The starting design is a nanobody (VHH) of 117 residues, set against a DUF4878 domain-containing protein from a Gammaproteobacteria bacterium. Every structure and every change in binding described here comes from computation, not experiment.

Target sequence: MKKTITLLMILVVSGLAYASNNPSDIIFNYYDALNIGDYKKAYSYLSQERKSVIKENEYVSFHEKAPYKEVYDQFIKYELIKEAILEDTAILELKTKIPAQSIILPIFYSASYMETDTPAGKEELSKFVKKRLKEIGKDVPILYVYGDIVVNMVKENGEWKLAKNKDPQ

Starting design: QVQLVESGGGLVQAGGSLRLSCAASGITLSTYAAAWYRQDPGKQRALVARIIGPGITFYDDSVKGRFTISRDNAKNTVHLQMNSLKPEDTAVYYCNALFIPTGNEYWGQGTQVTVSS

The predicted pose of the binder on its target:
């Protein structure tokens, strides 16, 4: 009985998460879609203005460049720093963190024998990379690269979408 | 300041060829999706060709087999080789650079292509 109640609470919480309408929830849903290789879902979070300049098939093709890309993207961590909302617009500031290419790319190279064309193969590659990073981290500090991202968002028909940047560099 | 400058437009007879060039400054064009658009009077700009990365290309059906988009990363340029030109190809052609992750765009000033019958 307690286990059944716990499962129901988890499902209710998950349903509430899907119904969230905050800009920050949408940006993390967007990055989650990128991380699992669901580029059609990622495209669905773009504003109409962005969709008008790139078709879904072009967007998907841009992301499907290398066999390990979907696994590599899982190692990018995002942290929300600021969220500023004004009516139907928002500006989010995020910090990114990823193991330096000098650390993570040799691991991917050492796994070149692995089949990565299937979801199961990609999951095995992900586990391999995580294990190798943990092993390396026992001997030397893992070097990370940090970045800053500004995301502009706009509300369209009650839903927050990723907008174009207003001020390129 | 980012700038895209087109060249190579002009008047040509049907069946002829033109090569459009677009020189970029203020950005590294190889990190962008580069494209050529055309605009007919009273209409919105329409994609003619796009190049993403080292070799992923997209063409409008009306120009497939006749037009070739290419990029010269060393010169920071994108080109459109236009062969077997038809009067219907007459338009103003624009260079476009798109940073796919953010949707940022830059546009050139346009170059006129006129194909006489």
């Amino acid at each position: 009985m307690k286990k059944t109640i716990t499962l129901l609470m988890i499902l209710v919480v998950s349903g509430l998460a899907y119904a969230s309408n905050n800009p920050s929830d949408i940006i993390f849903n967007y990055y989650d879609a990128l991380n699992i290789g669901d580029y059609k879902k990622a495209y669905s979070y773009l504003s109409q203005e962005r969709k008008s300049v790139i078709k879904e098939n072009e967007y998907v093709s841009f992301h499907e460049k290398a066999p390990y890309k979907e696994v590599y993207d899982q190692f990018i961590k995002y942290e929300l720093i600021k969220e500023a909302i004004l009516e139907d617009t928002a500006i989010l500031e995020l910090k990114t963190k990823i193991p330096a290419q000098s650390i993570i790319l040799p691991i991917f190279y050492s796994a070149s024998y692995m089949e990565t064309d299937t979801p199961a193969g990609k999951e095995e590659l992900s586990k391999f990379v995580k294990k190798r990073l943990k092993e390396i981290g026992k001997d030397v500090p893992i070097l990370y690269v940090y970045g800053d991202i500004v995301v502009n968002m706009v509300k369209e028909n009650g839903e927050w979408k990723l907008a174009k940047n207003k001020d390129p560099q | 300041q980012v700038q895209l400058v087109e060249s190579g437009g002009g008047l040509v007879q049907a069946g002829g060829s033109l090569r459009l060039s677009c020189a970029a400054s203020g950005i590294t064009l190889s990190t962008y999706a580069a494209a050529w658009y055309r605009q007919d009077p009273g209409k919105q700009r329409a994609l003619v060709a796009r190049i993403i990365g080292p070799g992923i290309t997209f063409y409008d059906d009306s120009v497939k087999g006749r037009f070739t988009i290419s990029r010269d990363n060393a010169k920071n340029t994108v080109h459109l080789q236009m062969n077997s030109l038809k009067p219907e190809d007459t338009a103003v052609y624009y260079c476009n650079a798109l940073f796919i992750p953010t949707g940022n765009e830059y546009w050139g000033q346009g170059t006129q292509v006129t194909v006489s019958s």

Numbering runs sequentially along each chain, not by an antibody scheme. The binder's CDR2 lies against a helical stretch of the target. Binder Arg50 forms a salt bridge with target Glu58 and, like framework Tyr37, hydrogen-bonds to the backbone of target Val53. In CDR3, Ile100 packs against target Ile54, Tyr59 and Phe62, and the backbones of Ile100 and Pro101 hydrogen-bond to the target's own Arg50. Binder Thr102, Asn104 and Glu105 reach the target's C-terminal loop at Lys164 and Asn165.

## Variant 1: position 99

Checked in silico, Phe99 to Tyr looks like an upgrade. This CDR3 position has no steady contact as phenylalanine, but the tyrosine packs against target Asp167 and Pro168. Binder Tyr32 also gains a hydrogen bond to Asp167. The added hydroxyl probably suits this polar loop better than a bare ring. Tyr99 is carried forward.

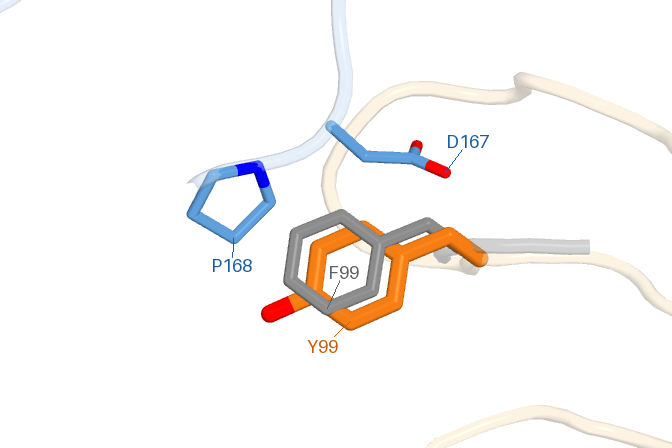
Phe99 to Tyr beside target Asp167 and Pro168, with the old side chain gray, the new one orange and target residues blue. Dashes in these pictures mark polar contacts in a single prediction; the text counts only contacts that most of the models share.

## Variant 2: positions 50 and 103

For Arg50 to Lys with Gly103 to Ala, the computed verdict is detrimental. Lysine keeps the salt bridge to target Glu58 but loses the hydrogen bond to the Val53 backbone. Ala103 gains contacts with target Arg50 and Lys164, while binder Tyr32 lets go of Asp167. Arginine's branched tip may serve two partners better than lysine can, though either substitution could be responsible.

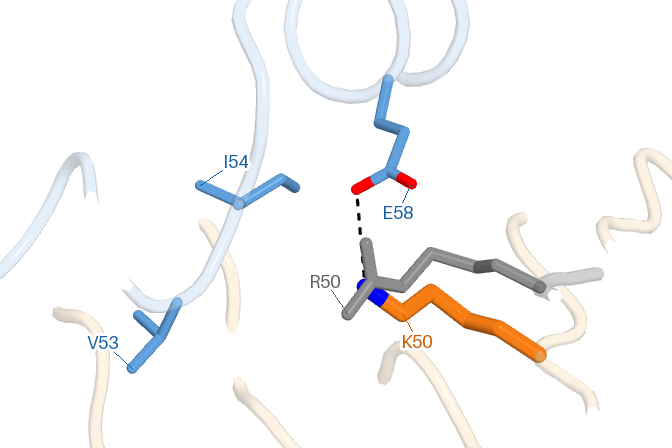
Binder Arg50 to Lys, with target Val53, Ile54 and Glu58.

## Variant 3: positions 99 and 106

The entry for Tyr99 to Trp with Tyr106 to Leu reads as an impaired binder, by prediction. Tyr99's packing on target Asp167 and Pro168 disappears, as does Tyr106's hydrogen bond to Asp167, and neither replacement finds a steady partner. Binder Tyr32 also leaves Asp167. The loss plausibly reflects a looser hold on that aspartate.

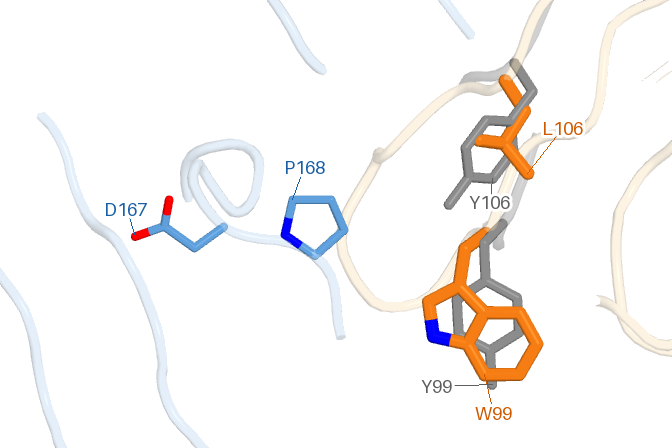
Tyr99 to Trp and Tyr106 to Leu, with target Asp167 and Pro168.

## Variant 4: position 50

With Arg50 to Asn, the binder is predicted to bind far more weakly than the best design so far. No reliable pose emerges. Asparagine is short and neutral, so it presumably cannot replace the salt bridge to target Glu58 or reach the Val53 backbone.

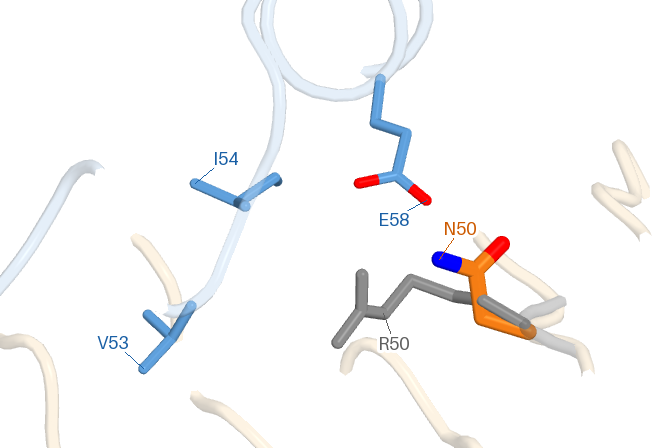
Binder Arg50 to Asn, laid onto the earlier pose, with target Val53, Ile54 and Glu58.

## Variant 5: positions 50 and 101

With Arg50 to Asp and Pro101 to Trp, the modelled interaction is severely undermined. The complex has no dependable arrangement. Aspartate would face target Glu58 with a like charge, and tryptophan would put a large ring where proline fits against target Phe62. Either could be enough.

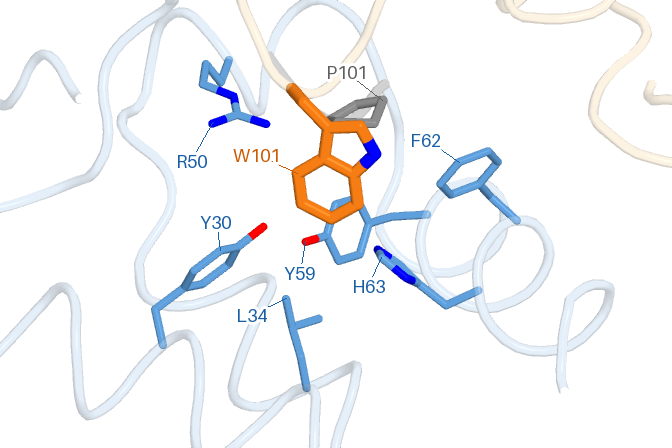
Pro101 to Trp, laid onto the earlier pose, with target Tyr30, Tyr59, Phe62 and His63.

## Variant 6: positions 101 and 104

The variant with Pro101 to Ser and Asn104 to Val is expected to engage the target far less strongly than the best design so far. Serine keeps the backbone hydrogen bond to target Arg50 but no longer packs on Phe62. Valine touches target Asn165 in place of Asp167, which binder Tyr32 also releases. Both the aromatic patch and the loop lose contact, so the cause may be shared.

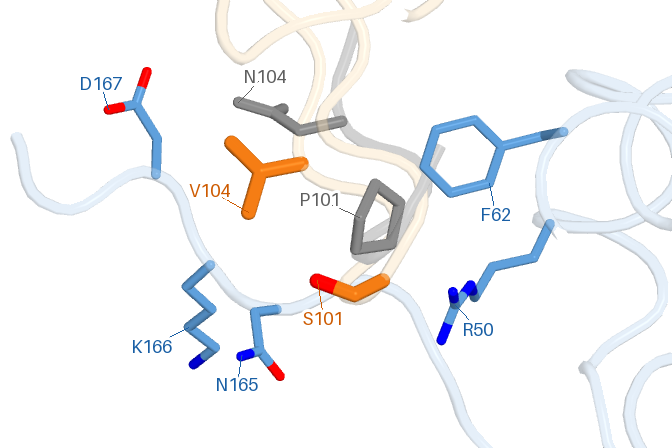
Asn104 to Val and Pro101 to Ser, with target Arg50, Phe62, Asn165 and Asp167.

## Variant 7: position 103

In silico, Gly103 to Asp looks like a large downgrade. The glycine only grazes target Arg50, Val53 and Lys164, yet replacing it leaves no trustworthy pose. The CDR3 loop may need glycine's flexibility or small size here, which would also fit the earlier variant containing Ala103.

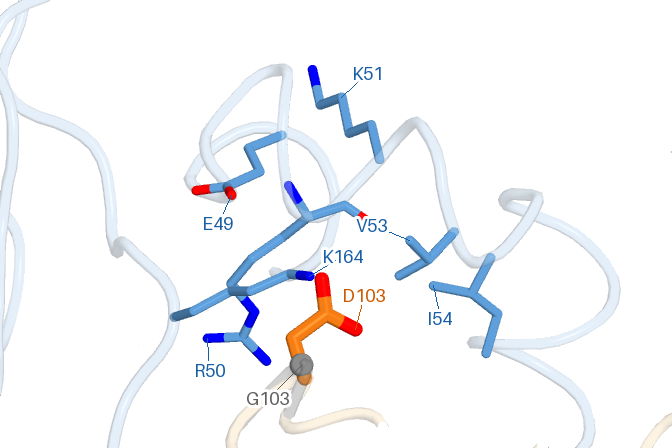
Gly103 to Asp, laid onto the earlier pose, with target Glu49, Arg50, Val53 and Lys164.

## Variant 8: positions 58 and 101

The predicted verdict on Phe58 to Leu with Pro101 to Val is strongly detrimental. The variant does not settle convincingly on the target. Binder Phe58 normally rests on target Asn57 and Glu58, and Pro101 on Phe62. Losing the flat ring or branching the side chain at 101 could disturb this packing, but the effects cannot be separated.

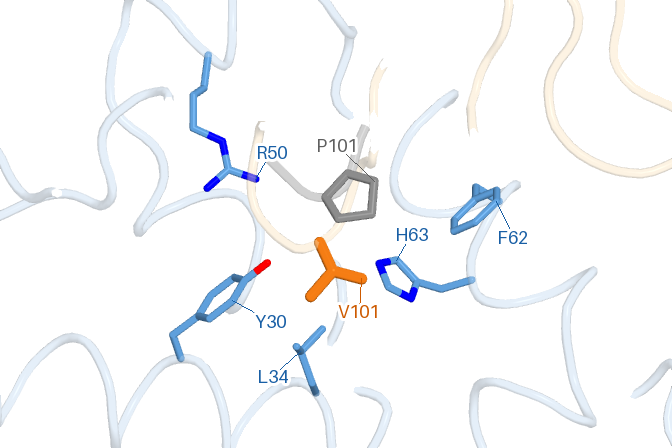
Pro101 to Val, with target Tyr30, Leu34, Arg50 and Phe62.

## Variant 9: positions 31 and 105

Thr31 to Ser with Glu105 to Phe is entered as an improved binder, as modelled. Position 31 in CDR1 has no steady contact either way. Phe105 gives up the salt bridge to target Lys164 and packs on Glu49 as well as Val53, while binder Tyr37 regains its bond to the Val53 backbone. A ring may suit this spot better than an acid near Glu49, although serine's share is unknown. Both substitutions are kept.

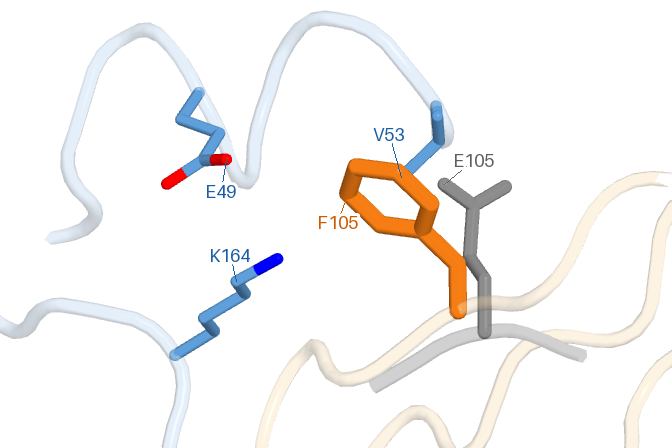
Glu105 to Phe, with target Glu49, Val53 and Lys164.

## Variant 10: position 56

Ile56 to Tyr gives a binder computed to bind more weakly than the best design so far. Both side chains pack on target Lys65 from CDR2, so the contacts do not explain the decline.

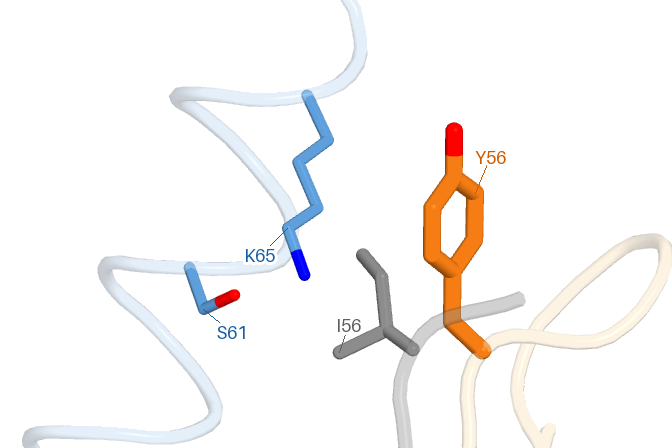
Ile56 to Tyr, with target Ser61 and Lys65.

## Variant 11: positions 56 and 102

Ile56 to Phe and Thr102 to Ser together greatly undermine the predicted interaction. Phe56 retains target Lys65 and adds Ser61. Thr102 hydrogen-bonds to target Asn165 and Asp167 and packs on Lys166, whereas serine merely brushes the loop. That lost attachment is a likely cause, but the ring at 56 may also cost something, as tyrosine does.

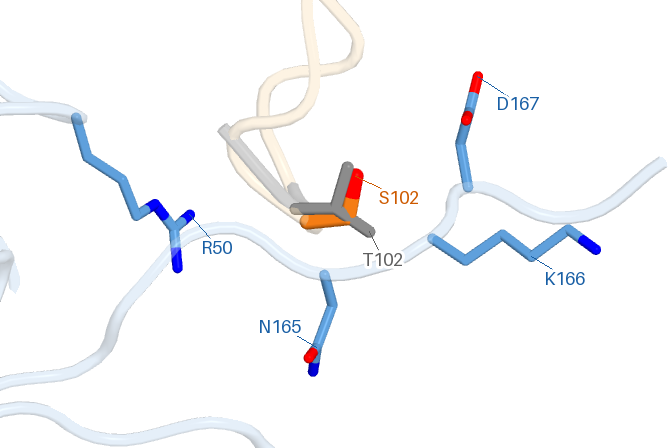
Thr102 to Ser, with target Arg50, Asn165, Lys166 and Asp167.

## Variant 12: positions 31 and 32

With Ser31 to Thr and Tyr32 to Asn, modelled engagement is far weaker than for the best design so far. No credible pose is found. Thr31 simply restores the starting residue, so suspicion falls on Asn32, which may be too short to reproduce tyrosine's packing and hydrogen bond with target Asp167.

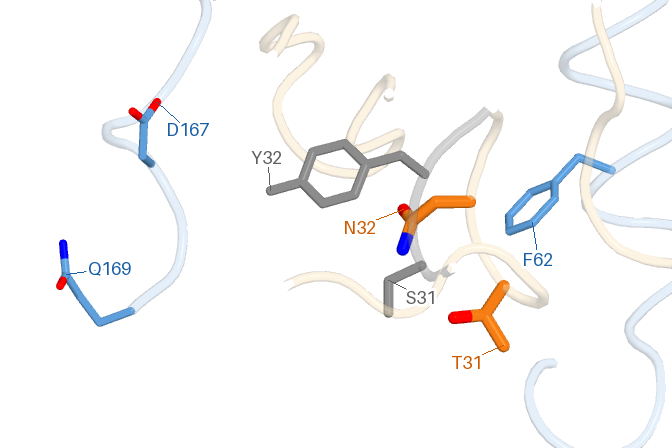
Tyr32 to Asn and Ser31 to Thr, with target Phe62, Asp167 and Gln169.

## Variant 13: positions 58 and 102

A computational check of Phe58 to Gln with Thr102 to Ala points to a major downgrade. The binder's placement becomes uncertain. Glutamine removes the ring lying across target Asn57, Glu58 and Ser61, and alanine removes the hydroxyl beside the Asn165 to Asp167 stretch. Both losses could matter.

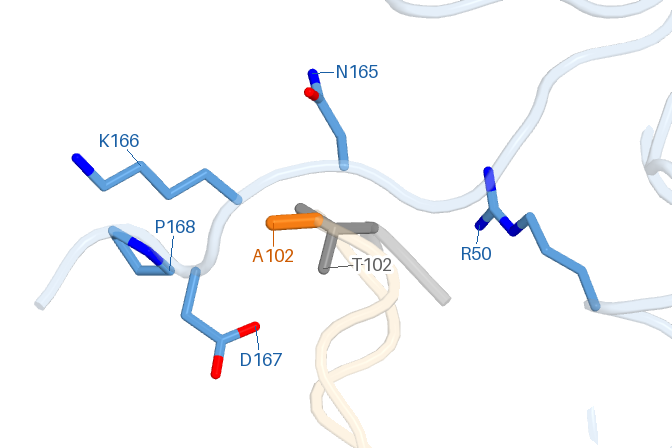
Thr102 to Ala, laid onto the earlier pose, with target Asn165, Lys166 and Asp167.

## Variant 14: positions 98 and 102

Leu98 to Val with Thr102 to Asp is computed to be roughly inconsequential. The shorter valine keeps target Val53 but loses Ile54. Asp102 preserves the backbone-to-backbone hydrogen bond with target Asn165, although it and binder Tyr32 and Tyr99 all lose Asp167. New packing by binder Arg50, Phe105 and Trp107 on target Ile54, Lys164 and Val53, respectively, may compensate. Neither substitution is kept.

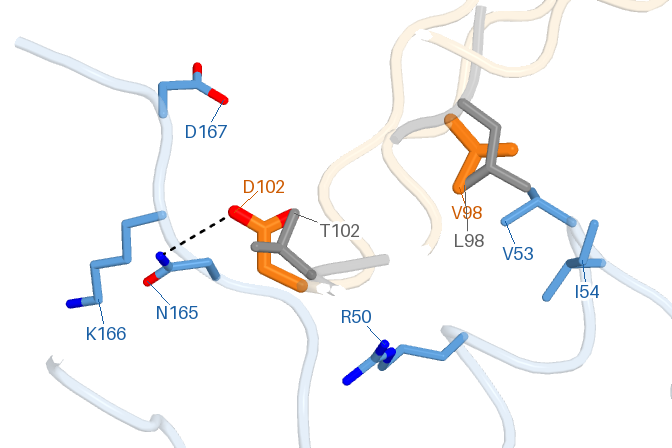
Thr102 to Asp and Leu98 to Val, with target Val53, Ile54, Asn165 and Asp167.

## Variant 15: positions 101 and 104

The entry for Pro101 to Glu with Asn104 to Ala is a predicted improvement. Glu101 preserves both the backbone bond to target Arg50 and the packing on Phe62, probably through its methylene groups. Ala104 loses a hydrogen bond to target Asp167 but still packs there. Binder Tyr106 now packs on Asp167 too and hydrogen-bonds to Gln169, perhaps because the loop sits closer. Neither substitution is tested alone, and both are carried forward.

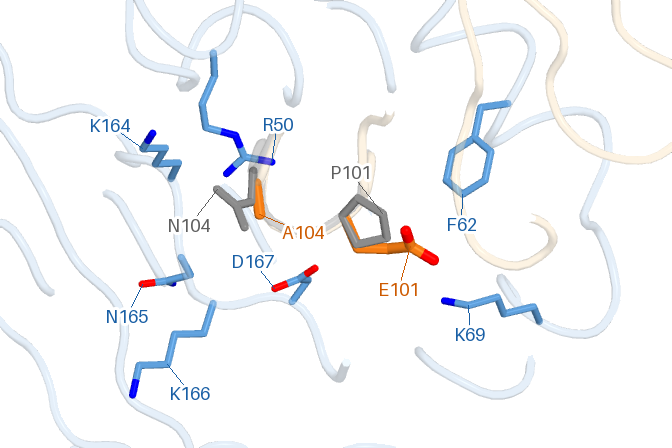
Pro101 to Glu and Asn104 to Ala, with target Arg50, Phe62, Lys69 and Asp167.

## Variant 16: positions 32 and 57

With Tyr32 to His and Thr57 to Lys, predicted binding is about as strong as for the best design so far. Histidine, another polar ring, maintains the hydrogen bond and packing with target Asp167 and also touches Gln169. Binder position 57 has no steady contact in either form. Glu101 gains a salt bridge to target Lys69, but Thr102 and Tyr106 lose some hold on the loop, so gains and losses may cancel. The pair is not kept.

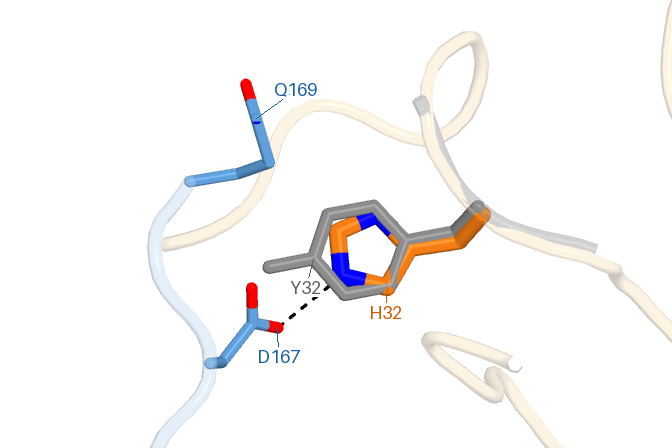
Tyr32 to His, with target Asp167 and Gln169.

## The resulting design and what the target favors

The overall best is variant 15, which carries Thr31 to Ser, Phe99 to Tyr, Pro101 to Glu, Asn104 to Ala and Glu105 to Phe. It is predicted to bind far better than the start, with a confidently modelled interface.

Final design: QVQLVESGGGLVQAGGSLRLSCAASGITLSSYAAAWYRQDPGKQRALVARIIGPGITFYDDSVKGRFTISRDNAKNTVHLQMNSLKPEDTAVYYCNALYIETGAFYWGQGTQVTVSS

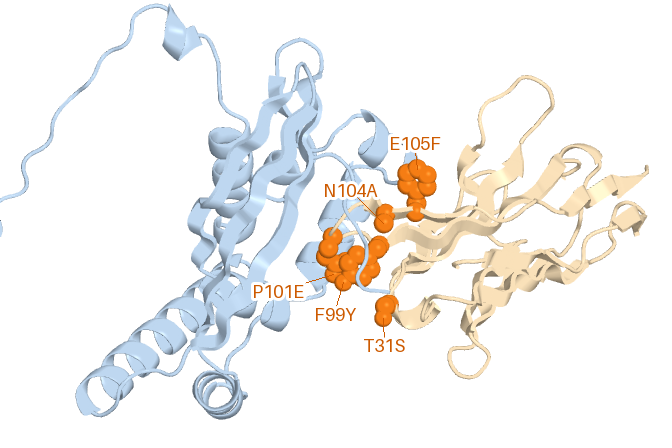
The whole final complex, with the target pale blue, the binder pale orange and side chains that differ from the start as orange spheres.

On the target's helical face, the predictions favor arginine at binder position 50, bridging Glu58 and the Val53 backbone. Around it they favor nonpolar packing from binder Ile56, Phe58, Ile100 and Phe105. Position 101 does best with a side chain that keeps contact with target Phe62, as proline and glutamate do.

At the target's C-terminal loop, they favor polar rings around Asp167: tyrosine at binder positions 99 and 106, and tyrosine or histidine at 32. Position 102 appears to need its backbone bond to target Asn165, which threonine and aspartate preserve, followed by Gly103 and a small Ala104.

The clearest substitutions to avoid, each tested alone, are asparagine at 50, aspartate at 103 and tyrosine at 56. With less certainty, because they come in pairs, the predictions also disfavor lysine or aspartate at 50, removing the ring at 32 or 58, and shrinking Thr102 to serine or alanine.